# Fitting a helical minibinder to Immunity protein 22

A phenylalanine on a short helix marks one end of the binding site on Immunity protein 22, from Bacteroidota. Beside it lie strands bearing charged and aromatic side chains. The binder is an 89-residue minibinder.

Target sequence, possibly one domain of the protein: MTLEILPDKGFKLNSEFFYWSDERKSVRQKLKTHYKEDDRVIEMSQFFDGDTNHNIDQKRDIYEDTNGMKNYFFLSFDKDNKLCDLEVHWGIKILIDNIEMEFGKDIDIYLNHLKLKGYDFKEIEQGNYLFEKLKITIADSESTGGEGNGLSYFYFGQNIKHLIEY

Starting binder: MIEKIFSDDSPLSYPILFSLFRLIRKKIRGMKNDDEKVELIAKLFEAFEDVPDEDVKFVAKQMKKLIEDVKDPELRELLEKIADSLFNR

The predicted pose of the binder on its target:
């Protein structure tokens, strides 16, 4: 199962195209597989003096073991139920500008290959790398609670302001 | 009364949590005294105590970074001991 990144547009998965701002029902129809709806408000106001502007309206569909394969990924939607980001935890090959990335493989290979294609990155935390131009992050196993430097997490979003320091 | 943020049924959104901990760390660094810092850190301990096992090491690392901004070494040691008790599993 391969996820092809379409910079500034969205992604291709299972021969279907998914664009930023696609409606949630349309996304579900294209995938035609089981999902878990995980919608809730995360009450961050409890840490910010009751300021509800910090609250997070989480709207996402969790996909696990789709198409008879071992995988785990989330699709997230904005307040209007429009597709706005994705997270991949395992079981999906990621294709960006002809670079194919596999979970568990040495993350430095992918950092070097993307840099040679002209994509600069910033290590926003140890083992967590932000490519601002691509609006992606990749993270190694140590940064996500495991051991070593194997690729263990992939994020791609329409808007990455929350990852940029203010 | 602190609301739990995560459970086994709702896994972590790593980019959201990362940006959140950055905002919290900025808030702690702007606090004038350790009592305010400890109060906020204690709220975070309570909110994250049910974090799933696959995410607990990430949360523990973030909590340790917040504790480093507490000036009193005895308070830091106490907070680290509590964090180890909650997030070492």
């Amino acid at each position: 199962m391969t996820l092809e990144i379409l910079p500034d547009k969205g992604f291709k998965l299972n021969s279907e195209f998914f664009y930023w701002s696609d409606e949630r029902k349309s996304v579900r129809q294209k995938l035609k597989t089981h999902y878990k709806e995980d919608d809730r408000v995360i009450e961050m106001s409890q840490f910010f003096d009751g300021d509800t502007n910090h609250n997070i309206d989480q709207k996402r569909d969790i996909y696990e073991d789709t198409n008879g394969m071992k995988n785990y990924f989330f699709l997230s939607f904005d307040k209007d139920n429009k597709l706005c980001d994705l997270e991949v935890h395992w079981g999906i090959k990621i294709l960006i500008d002809n670079i194919e990335m596999e979970f568990g493989k040495d993350i430095d290979i992918y950092l070097n290959h993307l840099k040679l294609k002209g994509y600069d990155f910033k290590e926003i935390e140890q083992g967590n790398y932000l490519f601002e131009k691509l609006k992606i992050t990749i993270a190694d196993s140590e940064s996500t609670g495991g051991e070593g430097n194997g690729l263990s997490y992939f994020y791609f979003g329409q808007n990455i302001k929350h990852l940029i320091e203010y | 009364m602190i609301e739990k943020i995560f459970s086994d049924d709702s896994p972590l959104s790593y980019p959201i949590l990362f940006s959140l901990f950055r905002l919290i760390r900025k808030k702690i660094r702007g606090m004038k005294n350790d009592d305010e810092k400890v109060e906020l850190i204690a709220k975070l301990f309570e909110a994250f105590e049910d974090v799933p096992d696959e995410d607990v090491k990430f949360v523990a690392k973030q909590m340790k970074k917040l504790i480093e901004d507490v000036k009193d070494p005895e308070l830091r040691e106490l907070l680290e001991k509590i964090a180890d008790s909650l997030f070492n599993r």

All structures here are computed, and whether binding goes up or down is a prediction that no measurement has checked.

The binder's opening loop runs along target R40 and R60, its first helix crosses the site, its second covers that phenylalanine, target F47, and its third approaches target E125. Every mutation is in the binder, and each candidate is built from and compared with the incumbent, the best design so far.

## Candidate 1

I5→L leaves predicted affinity about the same. This loop position keeps its backbone hydrogen bond to target R40 and its packing on F47, but loses target I42 and M44. Binder D9 meanwhile gains a salt bridge to target K36, which may compensate. The starting design remains the incumbent.

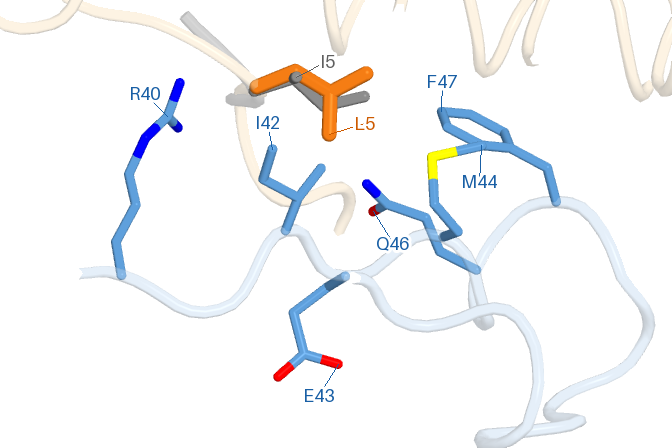
I5→L near target R40, I42, M44 and F47, with the old side chain gray, the new one orange and target residues blue. Dashes in these pictures mark polar contacts in a single prediction; a bond that most other predictions lack is treated as absent in the text.

## Candidate 2

With K61→R, predicted affinity rises. The lysine in helix 3 only grazes target E142 and S143. Arginine packs against target E125 and Q126, forms a salt bridge with E125 and hydrogen bonds to the S143 backbone. The charge is unchanged, so the benefit probably comes from the guanidinium group's reach and multiple donors. This becomes the incumbent.

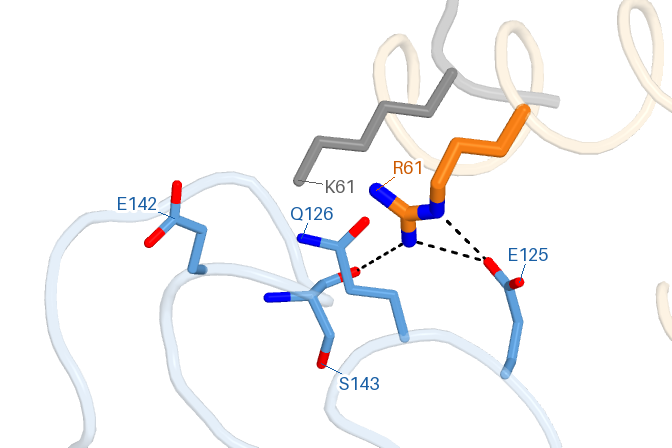
K61→R with target E125, Q126, E142 and S143.

## Candidate 3

I5→V, L20→I and K43→W together make no appreciable difference to predicted binding. Valine retains the backbone bond to target R40 but gives up packing on I42 and F47. Isoleucine meets target M44 as leucine did, and tryptophan replaces lysine against target F47, adding bulk without a new partner. The incumbent stays.

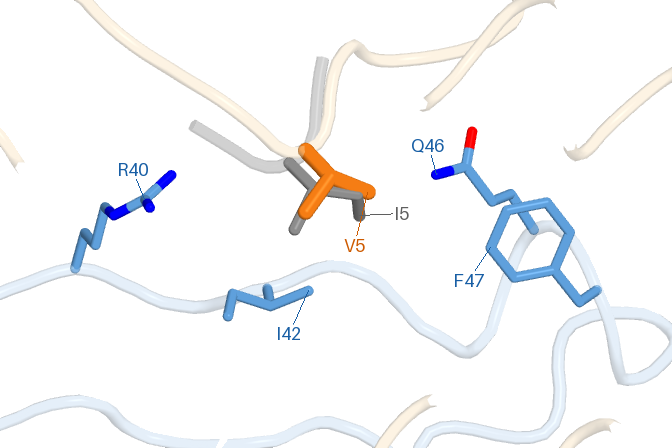
I5→V with target R40, I42, Q46 and F47.

## Candidate 4

The modelled interface improves with E3→K, S10→T and I24→V. Position 3 keeps its backbone bond to target Q46, and a positive charge should suit the neighbouring target E43. Threonine preserves serine's hydrogen bonds to target D38 and R40, drops the one to Q58, and shifts its packing from R40 to D38 and I62. Valine largely withdraws from target M44, F47 and F48. No single mutation can be credited, and all three are carried forward.

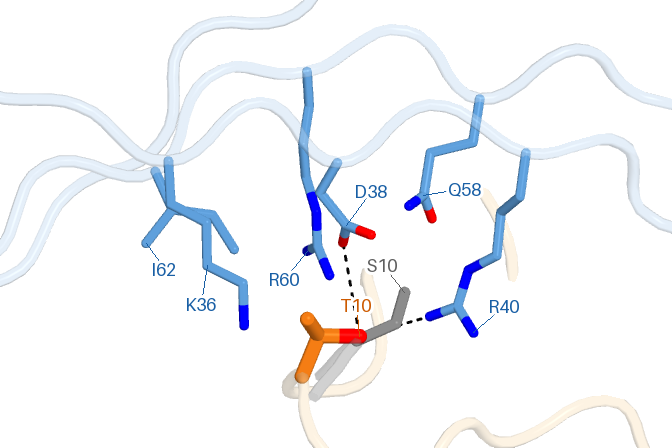
S10→T among target D38, R40, Q58 and I62.

## Candidate 5

S7→N, P15→D and V56→A bring a predicted gain. Position 7 only brushes target R40 before and after, and position 56 has no lasting contact. In helix 1, proline packed on target E87 and Y155. Aspartate keeps Y155, makes backbone-mediated hydrogen bonds with E87 and Y153, and both packs on and hydrogen bonds to H162. This network may outweigh repulsion from nearby target D85, although the mutation is not tested alone. The trio forms the new incumbent.

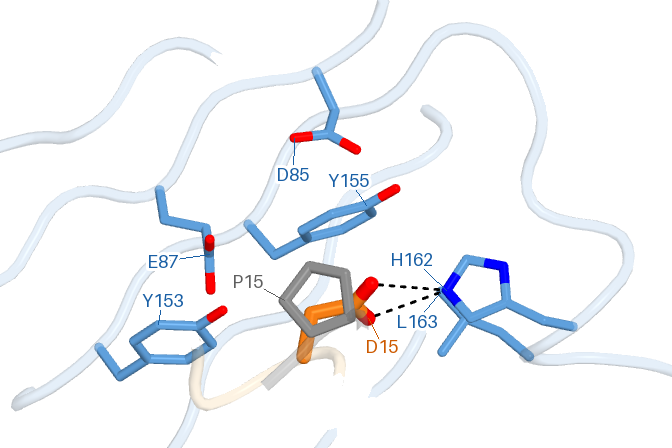
P15→D with target D85, E87, Y153, Y155 and H162.

## Candidate 6

Predicted binding is weaker with I2→V, F18→M and S19→N. Binder F18 rests against target E125, N128, T144 and Y153, whereas methionine reaches only E125. Asparagine moves onto target H162, and position 2 stays peripheral. Losing the broad ring is a plausible cause, but the mutations are confounded here. None is kept.

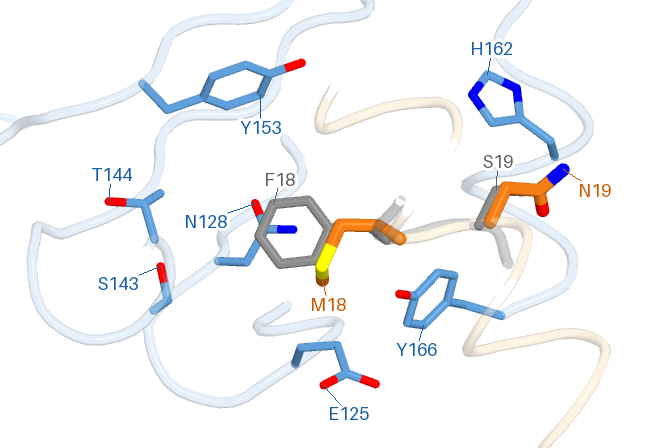
F18→M and S19→N near target E125, N128, T144, Y153 and H162.

## Candidate 7

The combination of I2→S, R22→W and F58→Q ranks worse. Binder R22 has a salt bridge to target E125 and packs on Y166. Tryptophan instead lies against target K161, H162 and E165, hydrogen bonding to the last. Glutamine exchanges phenylalanine's packing on target T144 for a hydrogen bond to E125, while position 2 remains marginal. The new contacts apparently do not repay the lost ones, and the incumbent holds.

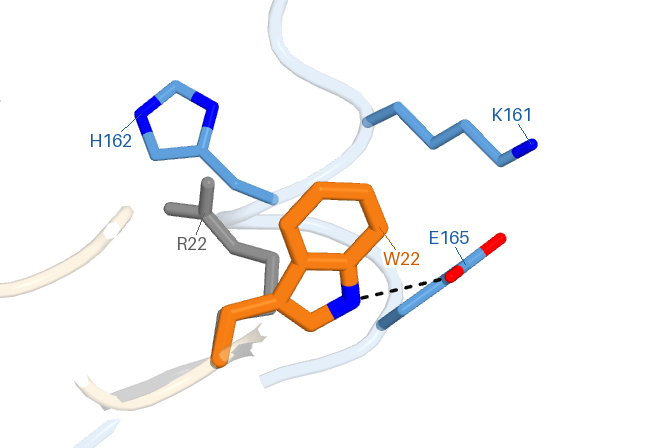
R22→W with target K161, H162 and E165, the old binder laid onto the new pose.

## Candidate 8

S13→K, V24→M and F58→N produce a large predicted loss. Lysine trades serine's hydrogen bond to target E87 for packing there and a salt bridge to D85. Methionine adds target F47 to its F48 contact, and asparagine moves from target T144 to S143. The binder shifts, and its T10 loses the hydrogen bond to target D38. Attractive local contacts may thus come at the expense of overall fit. The set is discarded.

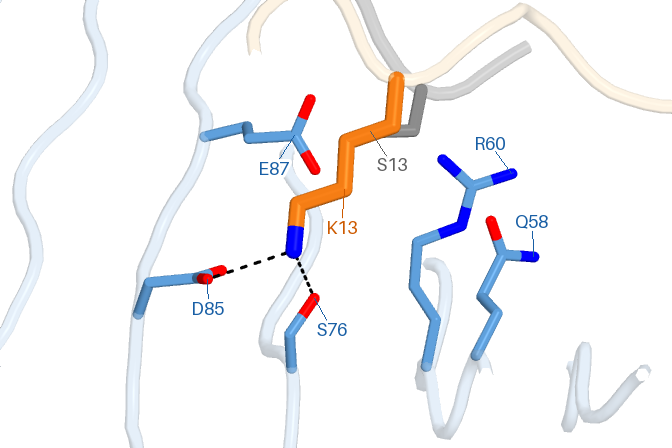
S13→K near target R60, D85 and E87.

## Candidate 9

With D15→M, L20→F and L23→K, predicted affinity falls sharply. Methionine packs on target T137, Y153, Y155 and L163 but lacks aspartate's bonds to E87 and H162. Phenylalanine meets the same target M44, F47 and F48 as leucine, and lysine brings a charge to the F48 contact. Lost polar bonds and a less suitable cover for this hydrophobic patch could both contribute. The incumbent is unchanged.

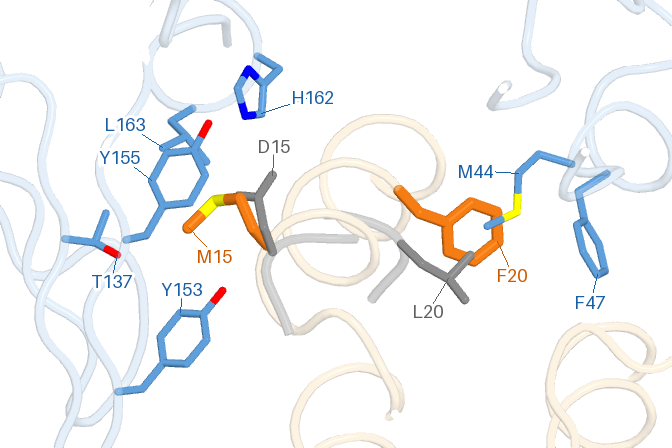
D15→M and L20→F with target M44, F47, Y153, Y155 and H162.

## Candidate 10

S19→N alone lowers predicted affinity. Serine scarcely reaches target H162, while asparagine packs on both H162 and I56. Elsewhere, binder T10 loses its bond to target R40, F18 leaves target T144, and L20 leaves target F48. The larger side chain may nudge helix 1 out of its seat, which could also account for part of candidate 6's result. Serine stays.

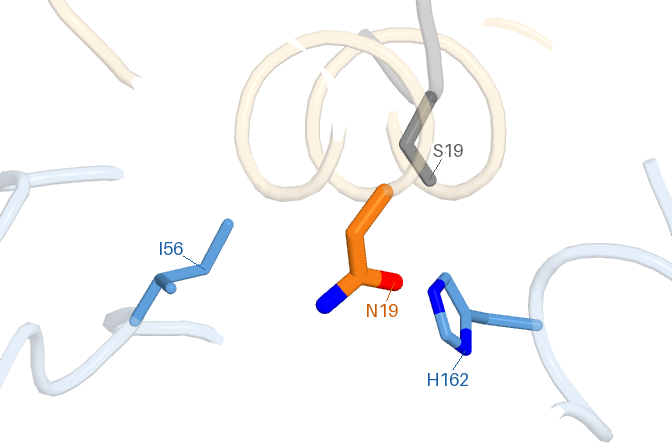
S19→N beside target I56 and H162.

## Candidate 11

The modelled interface deteriorates badly with P11→M, L12→K and Y14→G. Methionine keeps proline's packing on target I62 and Y72 but loses F74 and the backbone bond to R60. Lysine, replacing a barely engaged leucine, takes over that bond and reaches target Y72 and H89. Glycine gives up tyrosine's packing on target H89, T144 and Y153 and its backbone bond to E87. The pose moves, perhaps because this segment loses both rigidity and an aromatic support. Nothing is carried forward.

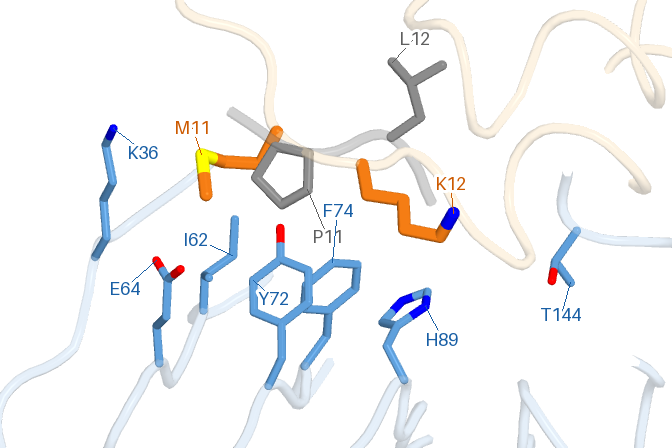
P11→M and L12→K near target I62, Y72, F74 and H89.

## Candidate 12

S13→E, R22→L and K43→L rank far worse. Glutamate forms a salt bridge with target R60 but puts a negative charge beside E87, serine's former partner. Leucine at 22 loses target E125 and Y166, while leucine at 43 still covers target F47. Repulsion and the missing salt bridge are likely contributors, and the incumbent stands.

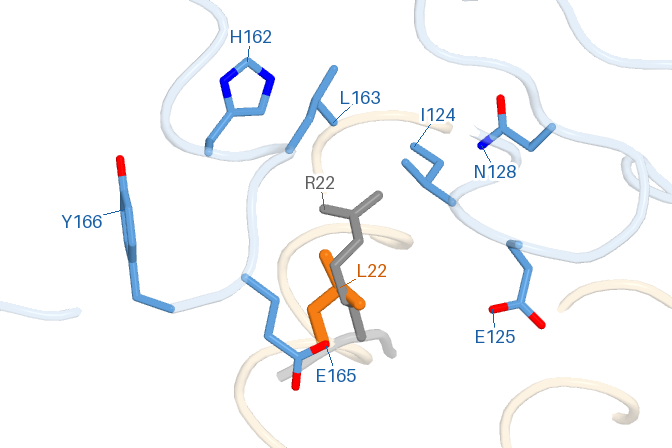
R22→L near target E125, H162, L163, E165 and Y166.

## Candidate 13

Predicted binding is much weaker with D15→F, V24→G and L44→E. Phenylalanine packs on target Y155, H162 and L163 but, like methionine earlier, lacks the hydrogen bonds to E87 and H162. Glycine abandons target F48 and may loosen helix 1. Glutamate sets a charge against the ring of target F47, where leucine seems the more natural partner. All three are dropped.

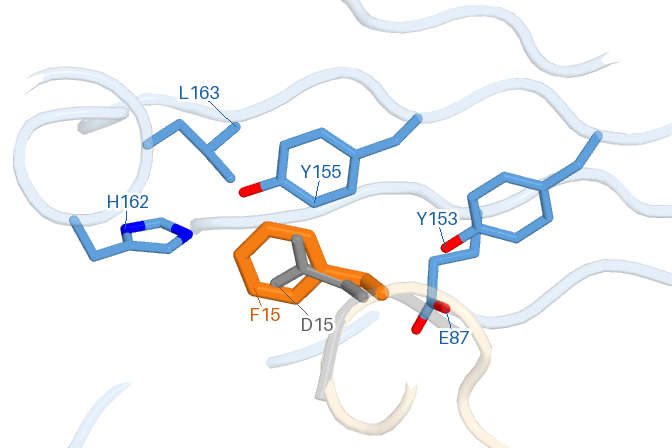
D15→F with target E87, Y153, Y155, H162 and L163.

## Candidate 14

F18→M by itself gives a predicted loss. Phenylalanine's packing on target E125, N128, T144 and Y153 shrinks to a glancing contact with N128. A flat, rigid ring appears to fill this space better than a flexible chain. Both this mutation and S19→N from candidate 6 are therefore unfavorable on their own in the predictions. Phenylalanine is retained.

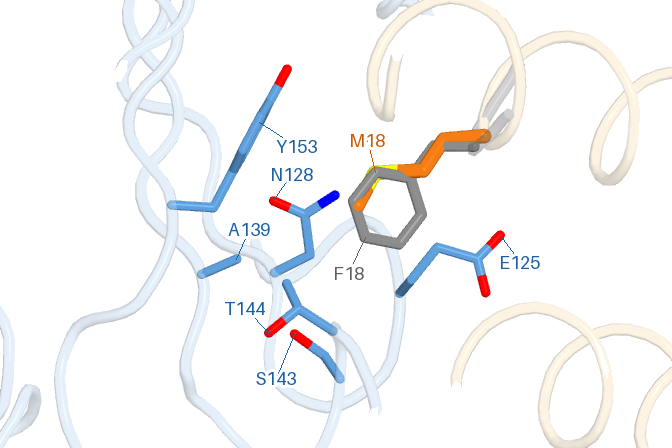
F18→M among target E125, N128, T144 and Y153.

## Candidate 15

L12→I, K43→V and A47→T leave the modelled interface about level. Position 12 remains loosely engaged, and both helix 2 positions still pack on target F47. Threonine adds a hydrogen bond to target Q46, while binder T10 loses one to target R40, possibly cancelling it. The incumbent is kept.

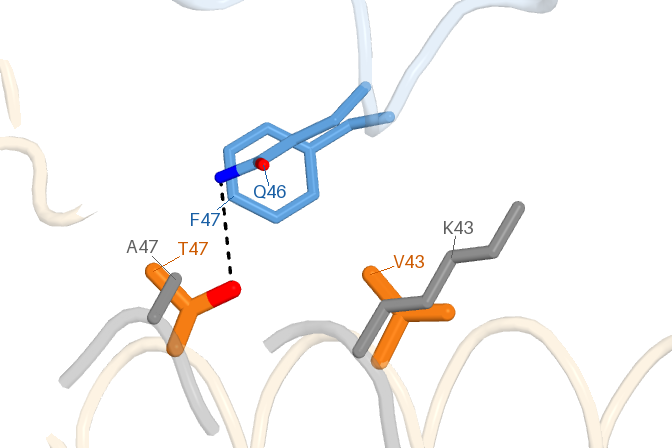
A47→T and K43→V with target Q46 and F47.

## Candidate 16

Predicted affinity falls with I2→V, Y14→K and M63→F. Lysine keeps the backbone bond to target E87 and the packing on H89 and Y153, but misses T144. The opening loop also rearranges its contacts, with binder P11 leaving target I62 and Y72. Position 2 hardly meets the target and position 63 has no steady contact, so the lost tyrosine is a suspect, though an effect on the binder's fold is possible. The incumbent remains.

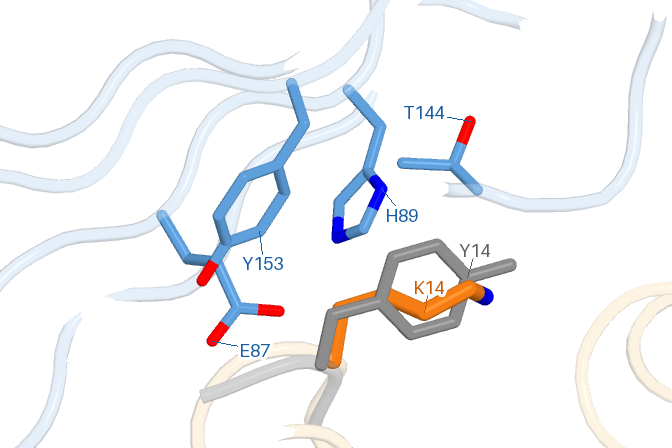
Y14→K with target E87, H89, T144 and Y153.

## Candidate 17

F6→A, R22→H and L44→Y cause a steep predicted loss. Histidine keeps target Y166 but reduces the E125 salt bridge to a hydrogen bond. Position 6 only skims target R40 either way, and tyrosine packs on target F47 as leucine did. These modest changes do not explain the size of the drop, though binder T10 also loses its bonds to target D38 and R40. The set is rejected.

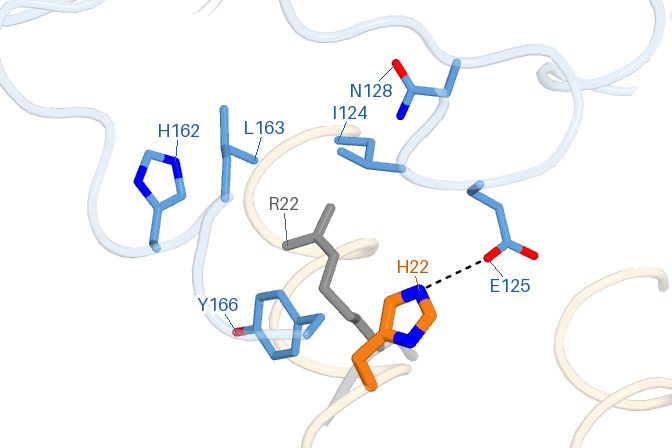
R22→H near target E125, H162 and Y166.

## The resulting design

Candidate 5 is the best overall, carrying E3→K, S7→N, S10→T, P15→D, I24→V, V56→A and K61→R. It ranks far better than the start, and its interface is predicted with confidence. In this model, binder K3 forms a salt bridge with target E43, and binder R61 hydrogen bonds to the backbone of target E142 and G146.

Final binder: MIKKIFNDDTPLSYDILFSLFRLVRKKIRGMKNDDEKVELIAKLFEAFEDVPDEDAKFVARQMKKLIEDVKDPELRELLEKIADSLFNR

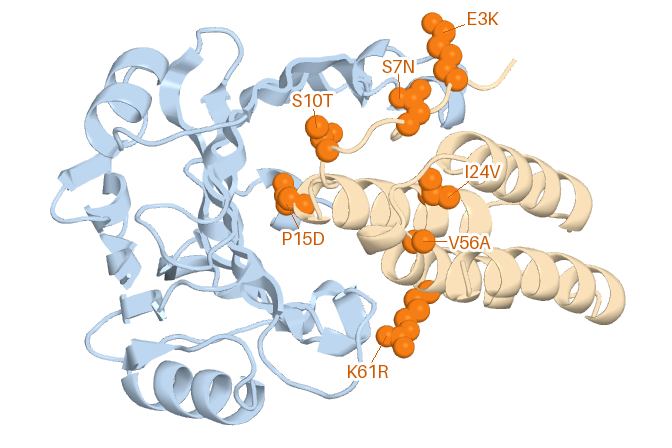
The final complex, with the target pale blue, the binder pale orange and side chains that differ from the start as orange spheres.

## What the predictions favor

Single mutations give the clearest guidance. The predictions favor arginine over lysine at binder position 61, near target E125 and the E142–G146 segment. They prefer phenylalanine to methionine at 18, against target N128, T144 and Y153, and small serine to asparagine at 19, beside target H162.

Grouped mutations suggest the rest. Along the target's strands, the favored binder has threonine at 10 bonding to D38 and R40, proline at 11 on I62, Y72 and F74, serine at 13 bonding to E87, tyrosine at 14 on H89 and Y153, and aspartate at 15 bonding to H162. Binder K3 and R22 supply positive charges for target E43 and E125, and binder F58 rests on target T144. Target F47 and F48 appear to want aliphatic cover from binder positions 20, 23, 24 and 44, while positions 5 and 43 tolerate some variation.

The predictions discourage charges at binder positions 13, 23 and 44, large hydrophobic residues at 15, glycine at 14 or 24, and removal of the arginine at 22. Every large predicted loss also lacks the bond from binder T10 to target D38, so a new local contact seems a poor trade if it unseats that loop.